# Shaping a Minibinder Against a Bacterial Phosphohexomutase Domain

The surface this binder covers consists of two helical stretches, a short piece of strand and the neighbouring loops, with aromatic and aliphatic side chains lying among aspartates and glutamines. It belongs to a bacterial alpha-D-phosphohexomutase C-terminal domain-containing protein.

Target sequence: MATIPAYPITPDIRLPCESDQAQQIIDQVVRVFNDYPQDRTDGVRVLFPTGWVLTRVSVTEPLVTLRFEAHTQHDLVILQQMVRQASPLLAQIWPAMPG

The binder has 94 residues and meets this surface with its first and third helices.

Starting binder sequence: HMSEEERRRFHWRIQERIKRKIRELGRELLRELRELSPEEQREIIRELREVIREIQAEAKRLGREGHEDARMILFYIGVVLSVMLDEIEAELAQ

Every structure here is predicted, and every outcome comes from comparing computed interfaces, with nothing measured. Each round edits the running best binder, initially the starting design.

## Round 1: R8F/M72L/Y76F

Problem: R8, in binder helix 1, grazes target D35 and P37. In helix 3, M72 brushes target V32 and Y76 rests on target M82. How does R8F/M72L/Y76F stack up against the start on predicted binding?

Solution: Ahead of it, so all three edits carry forward. F8 nestles among target Y36, P37, L47, F48 and P49, while F76 keeps target M82. Binder L72 and H11 both reach target Y36, H11 with a hydrogen bond. Phenylalanine probably suits this largely nonpolar patch better than arginine, though the edits share the credit.

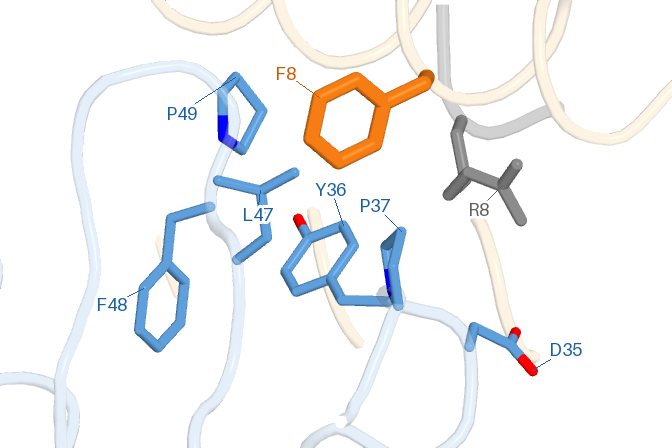
R8F beside target Y36, P37, L47, F48 and P49, with the old side chain gray, the new one orange and target residues blue. Dashes in these pictures mark polar contacts in a single prediction; the text counts only contacts that most of the models share.

## Round 2: E68R/S82D

Problem: In helix 3, E68 sits near the similarly charged target D35, and S82 skims target Q85. Determine whether E68R/S82D retains, exceeds or falls short of the running best's modelled binding.

Solution: Exceeds it, and both edits stay. R68 forms a salt bridge with target D35, and D82 hydrogen-bonds to target Q85. Turning repulsion into attraction plausibly helps, as may the new bond.

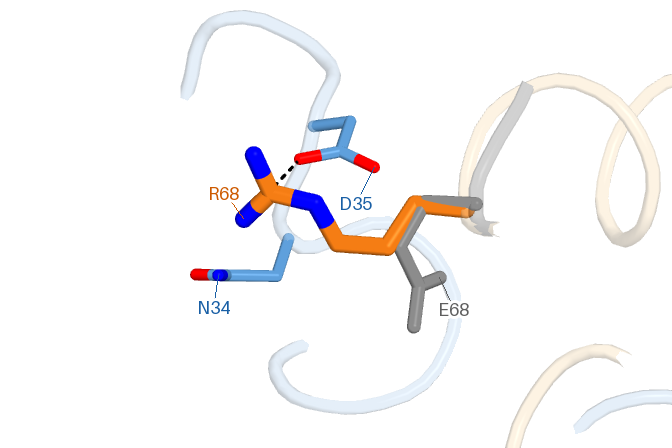
E68R beside target N34 and D35.

## Round 3: V80Y/V83S

Problem: In helix 3, V80 touches target I78, and V83 touches target V77 and Q81. Any predicted binding penalty from V80Y/V83S?

Solution: Yes, a large one, so the valines stay. No reliable bound arrangement emerges. Tyrosine may crowd the target helix, while serine gives up nonpolar surface.

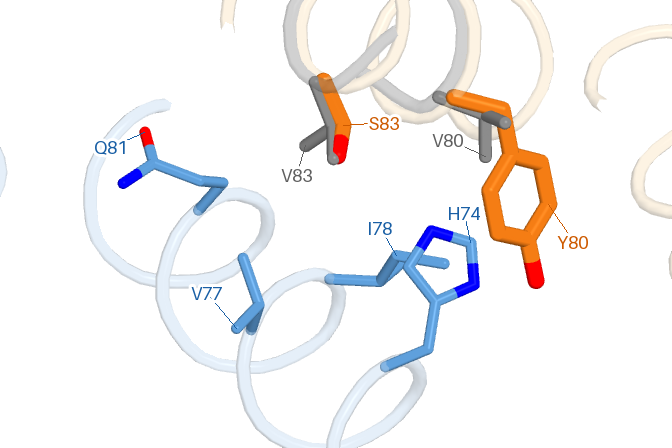
V80Y/V83S overlaid on the earlier pose, near target V77, I78 and Q81.

## Round 4: E16R/L72E

Problem: E16, in helix 1, lies near the acidic target D75, and L72 rests against target F33 and Y36. Tag the predicted binding of E16R/L72E: better, worse or tie.

Solution: Worse by far, and the pair is dropped. The binder cannot be placed with confidence. Arginine ought to complement an aspartate, so suspicion falls on pressing glutamate against aromatic rings.

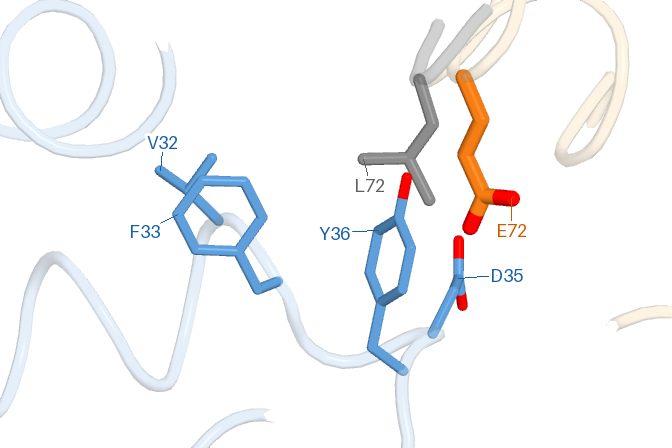
L72E near target F33, D35 and Y36.

## Round 5: F8H/K19E

Problem: F8 occupies the patch around target Y36 and F48. K19, also in helix 1, pairs with target D75 and touches target I78. Does F8H/K19E reduce predicted affinity?

Solution: Yes, sharply, and neither edit survives. H8 only skims target P37, L47 and P49, and E19 faces target D75 with a matching charge. Lost packing and new repulsion probably both contribute.

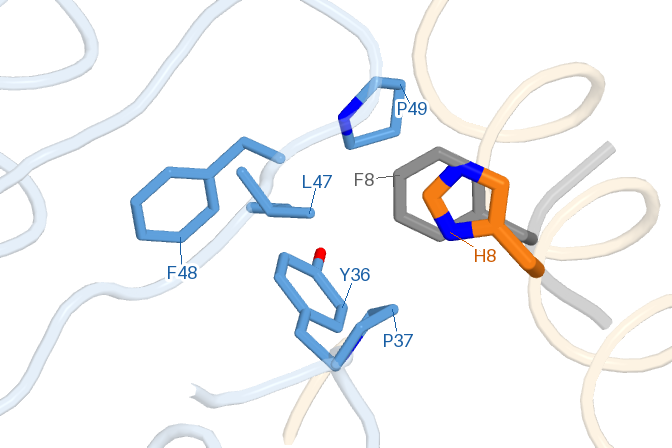
F8H beside target P37, L47 and P49.

## Round 6: F8M/V83F

Problem: F8 covers its nonpolar patch, and V83 meets target V77 and Q81. How does F8M/V83F compare with the running best on computed binding?

Solution: Behind it, so nothing changes. M8 reaches the same target residues as the ring, while F83 keeps target V77 and trades target Q81 for H74. Flexible methionine may fit less snugly, or phenylalanine may be too bulky at 83.

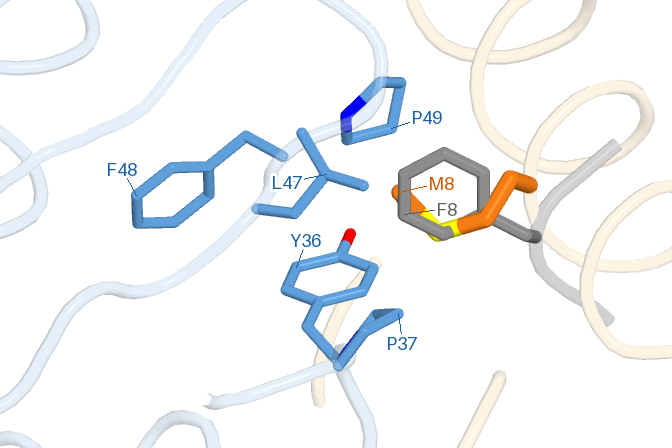
F8M among target Y36, P37, L47, F48 and P49.

## Round 7: F8E/L72Y

Problem: F8 and L72 both touch target Y36, with L72 also against target F33. Is F8E/L72Y expected to retain, exceed or fall short of the running best's binding?

Solution: It falls far short and is discarded. E8 keeps only target P37, and binder H11 loses target Y36. Y72 hydrogen-bonds to that tyrosine and reaches target M82, apparently too little to offset a charge at the nonpolar patch.

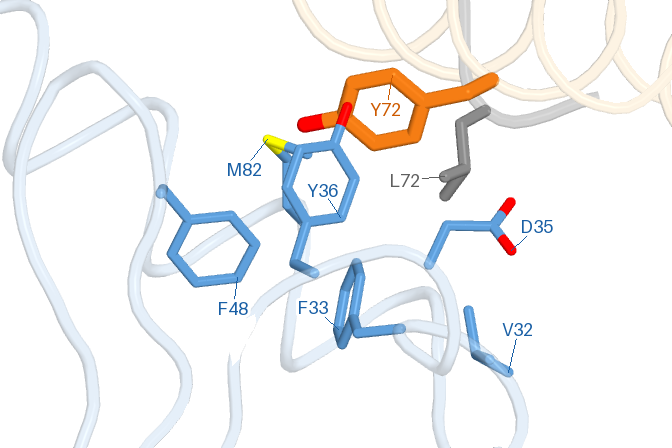
L72Y near target F33, Y36 and M82.

## Round 8: W12Y/E87S

Problem: W12, in helix 1, leans on target P49, and E87, in helix 3, hydrogen-bonds to target H74. Any modelled binding penalty from W12Y/E87S?

Solution: None; it's a bonus, and this becomes the running best. Y12 touches both target P49 and T50, while S87 has no lasting partner. The smaller ring may fit this loop better, and the lost hydrogen bond seems dispensable.

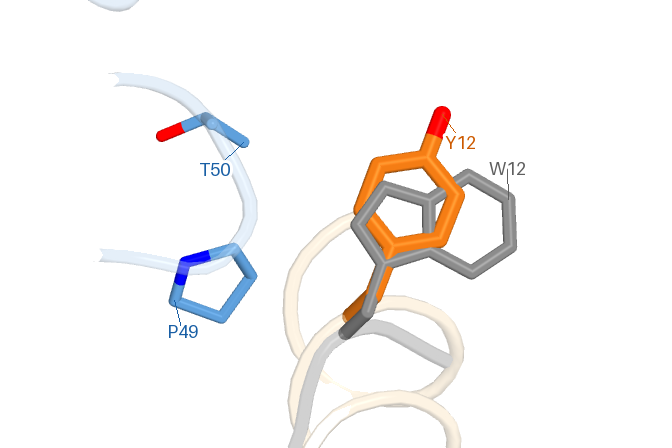
W12Y beside target P49 and T50.

## Round 9: F8V/Y12N

Problem: F8 spans the patch from target Y36 to P49, and Y12 covers target P49 and T50. Is F8V/Y12N better, worse or tied on predicted binding?

Solution: Worse, so both rings stay. V8 and N12 each touch only target P49, and binder H11 parts from target Y36. The shorter side chains probably cannot span this surface.

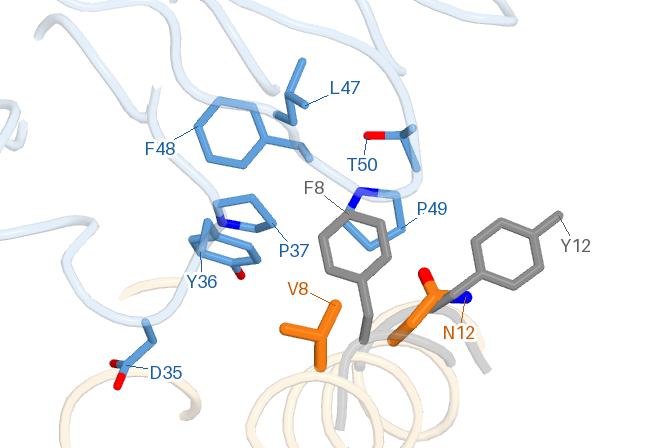
F8V/Y12N near target Y36, P49 and T50.

## Round 10: Q15E/F76G

Problem: Q15, in helix 1, hydrogen-bonds to target Y36, and F76 lies on target I78 and M82. Does Q15E/F76G lower the computed affinity?

Solution: Yes, greatly, and it is set aside. The predicted placement is too uncertain to read contacts from. Glycine removes the ring and tends to destabilize helices, a likely cost, though the added charge may also matter.

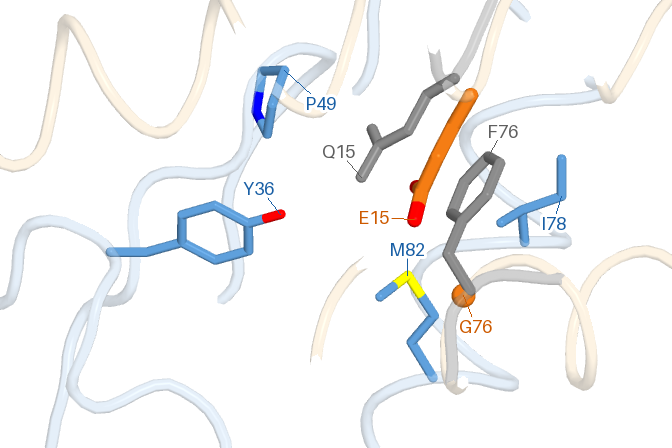
Q15E/F76G overlaid on the earlier pose, near target Y36, I78 and M82.

## Round 11: E4I/Q15P/V83L

Problem: E4, in helix 1, has no regular partner, Q15 bonds to target Y36, and V83 now meets target V77, I78 and Q81. Where does E4I/Q15P/V83L stand against the running best on predicted binding?

Solution: Far behind, and no edit is kept. No dependable complex appears. Proline within helix 1 is a natural suspect because it interrupts backbone hydrogen bonding, but leucine could also crowd position 83.

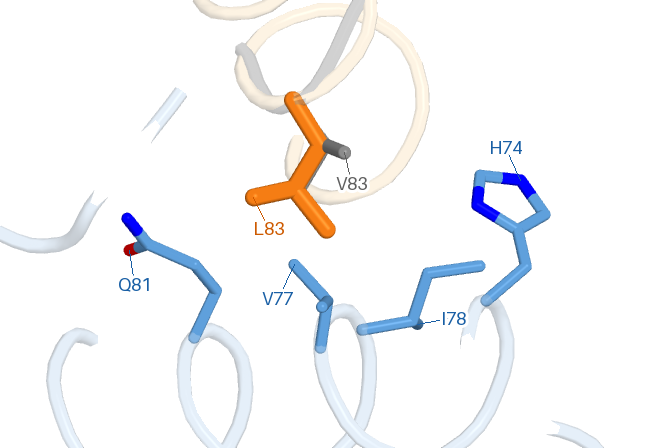
V83L overlaid on the earlier pose, near target V77, I78 and Q81.

## Round 12: F8M/I52A/F75R

Problem: F8 fills its patch, and I52, in helix 2, makes no consistent target contact. F75, in helix 3, sits among target F33, M82, Q85 and A86. Determine whether F8M/I52A/F75R retains, exceeds or falls short of the running best's computed binding.

Solution: Falls short, and it is dropped. R75 merely grazes target V32 and F33, while binder M8, H11 and Q15 all lack contact with target Y36. Arginine probably suits the ring's mostly nonpolar site poorly.

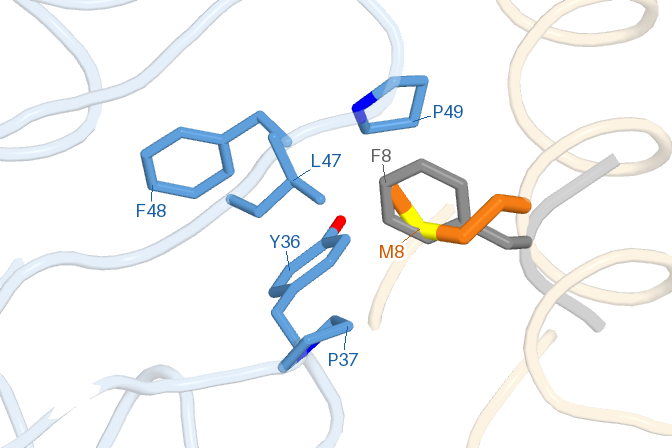
F8M near target Y36, P37, L47, F48 and P49.

## Round 13: F8E/V83A

Problem: F8 lies against target L47, F48 and their neighbours, and V83 against target V77, I78 and Q81. Any expected binding cost from F8E/V83A?

Solution: Yes, a heavy one, so the running best holds. The binder finds no convincing position. Charging one nonpolar contact while trimming another plausibly undermines both.

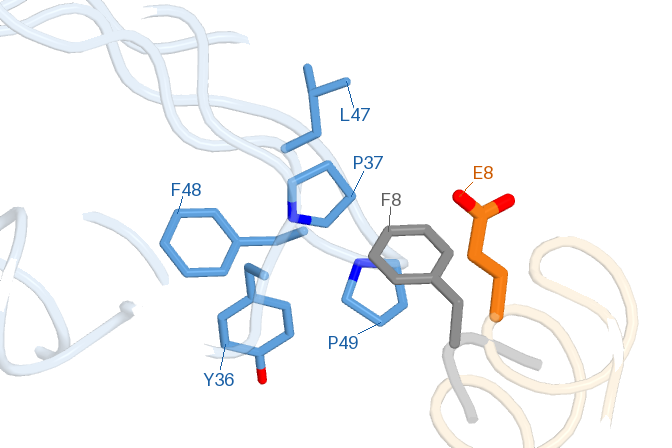
F8E near target Y36, L47 and F48.

## Round 14: Y12I/F75Y

Problem: Y12 covers target P49 and T50, and F75 touches target F33, M82, Q85 and A86. Tag the modelled binding of Y12I/F75Y: better, worse or tie.

Solution: Worse, and neither edit stays. I12 loses target T50. Y75 still touches target F33 and M82, and hydrogen-bonds to the target backbone at M82 and A86. Those bonds may not repay the cost of burying a hydroxyl and losing packing.

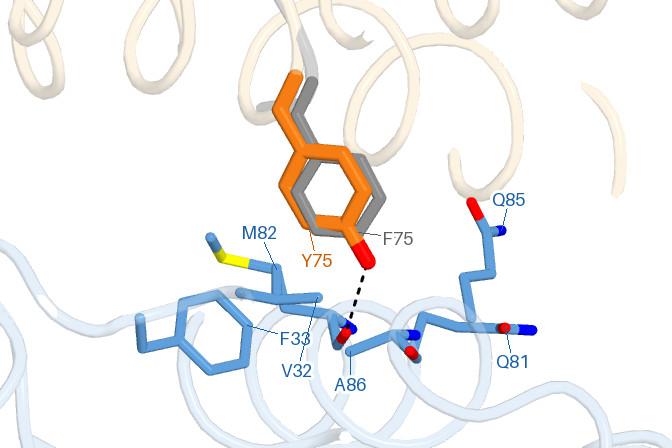
F75Y among target F33, M82, Q85 and A86.

## Round 15: Q56A/R68F/F76W

Problem: Q56, in helix 2, hydrogen-bonds to target Q85, R68 pairs with target D35, and F76 covers target I78 and M82. Does Q56A/R68F/F76W reduce predicted affinity?

Solution: Yes, steeply, and all three are rejected. A56 loses the hydrogen bond, and W76 keeps only target M82. F68 still touches target D35, but the salt bridges from binder positions 68 and 71 vanish. Lost polar pairing and an oversized ring may both be responsible.

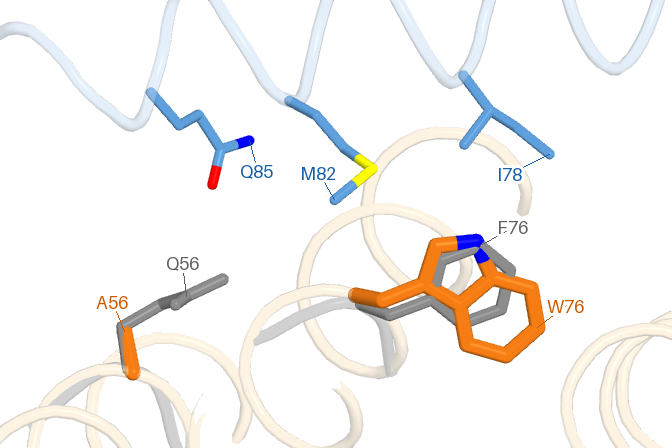
Q56A/F76W near target I78, M82 and Q85.

## Round 16: R68K/S87N

Problem: R68 bridges to target D35, while S87 has no stable partner. How does R68K/S87N stack up against the running best on modelled binding?

Solution: Behind it, so it is not adopted. K68 keeps the salt bridge and N87 stays unengaged, though binder L72 slips off target D35. The contacts do little to explain this result.

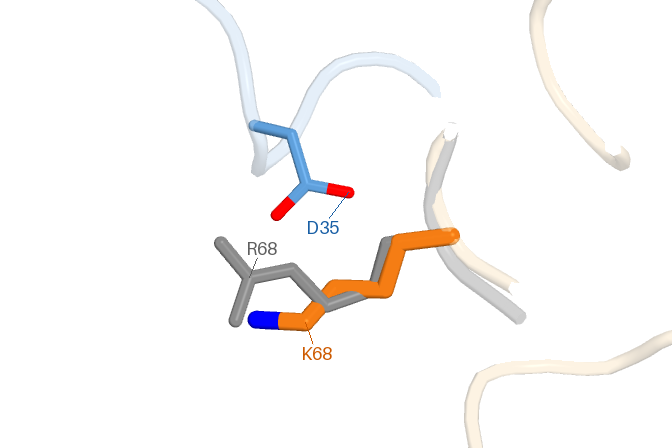
R68K beside target D35.

## Round 17: F75R/D86N

Problem: F75 sits between target F33 and the helix bearing target M82, while D86, in binder helix 3, touches nothing steadily. Does F75R/D86N retain, exceed or fall short of the running best's predicted binding?

Solution: It falls far short and is discarded. R75 trades the ring's packing for a hydrogen bond to the backbone of target V32, and N86 makes only glancing contacts. Binder F8 and H11 lose target Y36, again suggesting that a charge at 75 unsettles the wider interface.

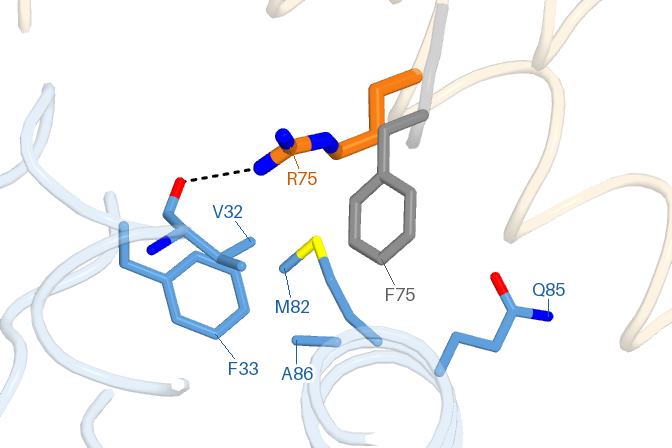
F75R near target V32, F33 and M82.

## Round 18: E16L/F76L

Problem: E16 remains close to the negative charge of target D75, and F76 touches target I78 and M82. Any computed binding penalty from E16L/F76L?

Solution: Yes, a severe one, and neither edit is kept. L16 finds no partner, L76 loses target I78, and binder D69 comes near the acidic target D35. Any relief from repulsion at 16 seems outweighed, perhaps by losing the ring at 76.

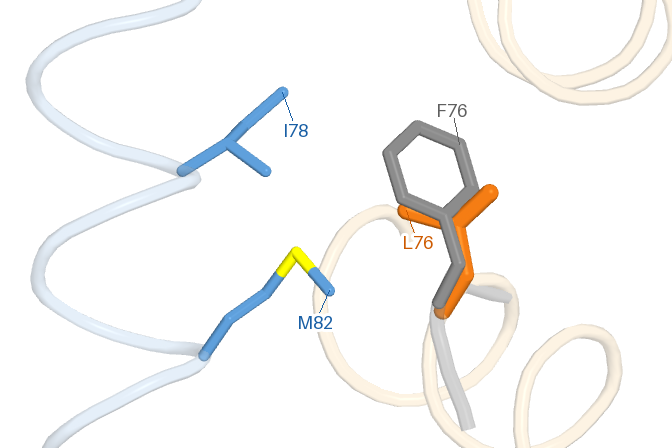
F76L beside target I78 and M82.

## Round 19: Q56I/F76Y

Problem: Q56 bonds to target Q85, and F76 rests on target I78 and M82. Call the predicted binding of Q56I/F76Y: better, worse or tie?

Solution: Roughly a tie, so the running best stands. Y76 keeps both partners. Target Q85 loses its hydrogen bonds with binder positions 56 and 82, but gains packing from binder I56 and V79 and a backbone hydrogen bond from binder K60. These exchanges may cancel, and either ring appears acceptable at 76.

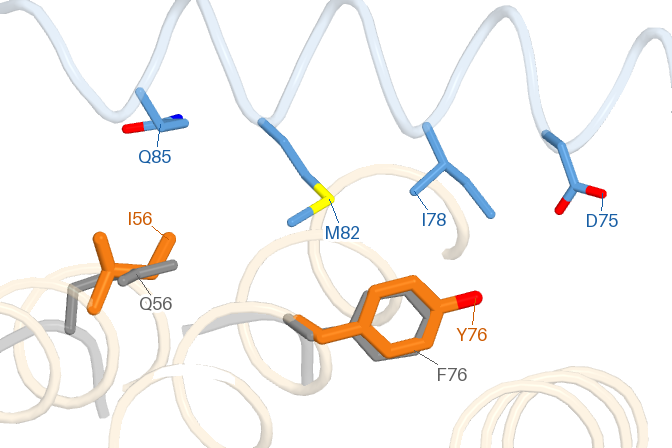
Q56I/F76Y near target I78, M82 and Q85.

## What this target wants from a binder

The best design overall comes from round 8. It carries R8F/W12Y/E68R/M72L/Y76F/S82D/E87S and is predicted to bind far better than the start.

Final binder sequence: HMSEEERFRFHYRIQERIKRKIRELGRELLRELRELSPEEQREIIRELREVIREIQAEAKRLGREGHRDARLILFFIGVVLDVMLDSIEAELAQ

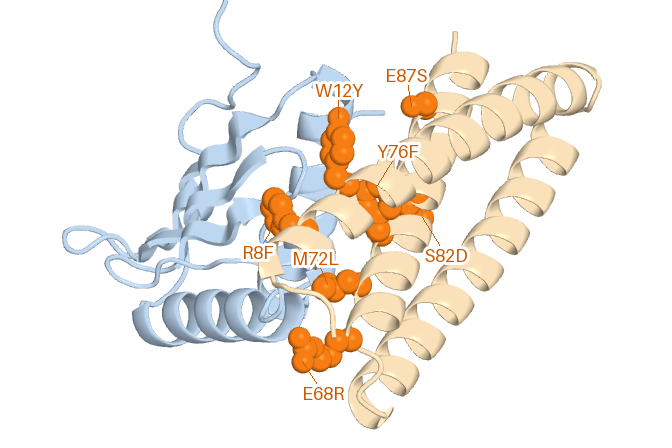
The final complex, with the target pale blue, the binder pale orange and side chains that differ from the start as orange spheres.

Because edits always come in groups, each positional preference is an inference. On binder helix 1, the predictions favor phenylalanine at 8 for the patch around target Y36 and F48, and tyrosine at 12 for target P49 and T50. On helix 3, they favor leucine at 72, phenylalanine at 75, phenylalanine or tyrosine at 76, and compact valines at 80 and 83.

Around this nonpolar core, they favor complementary polar partners: binder R68 and R71 at target D35, binder K19 at target D75, and binder H11 and Q15 at target Y36. Target Q85 seems to accept either hydrogen bonds or packing.

The predictions disfavor charges at binder positions 8, 72 and 75, smaller replacements for the interface rings, extra bulk at 76, resizing the valine at 83, and proline or glycine within the contacting helices.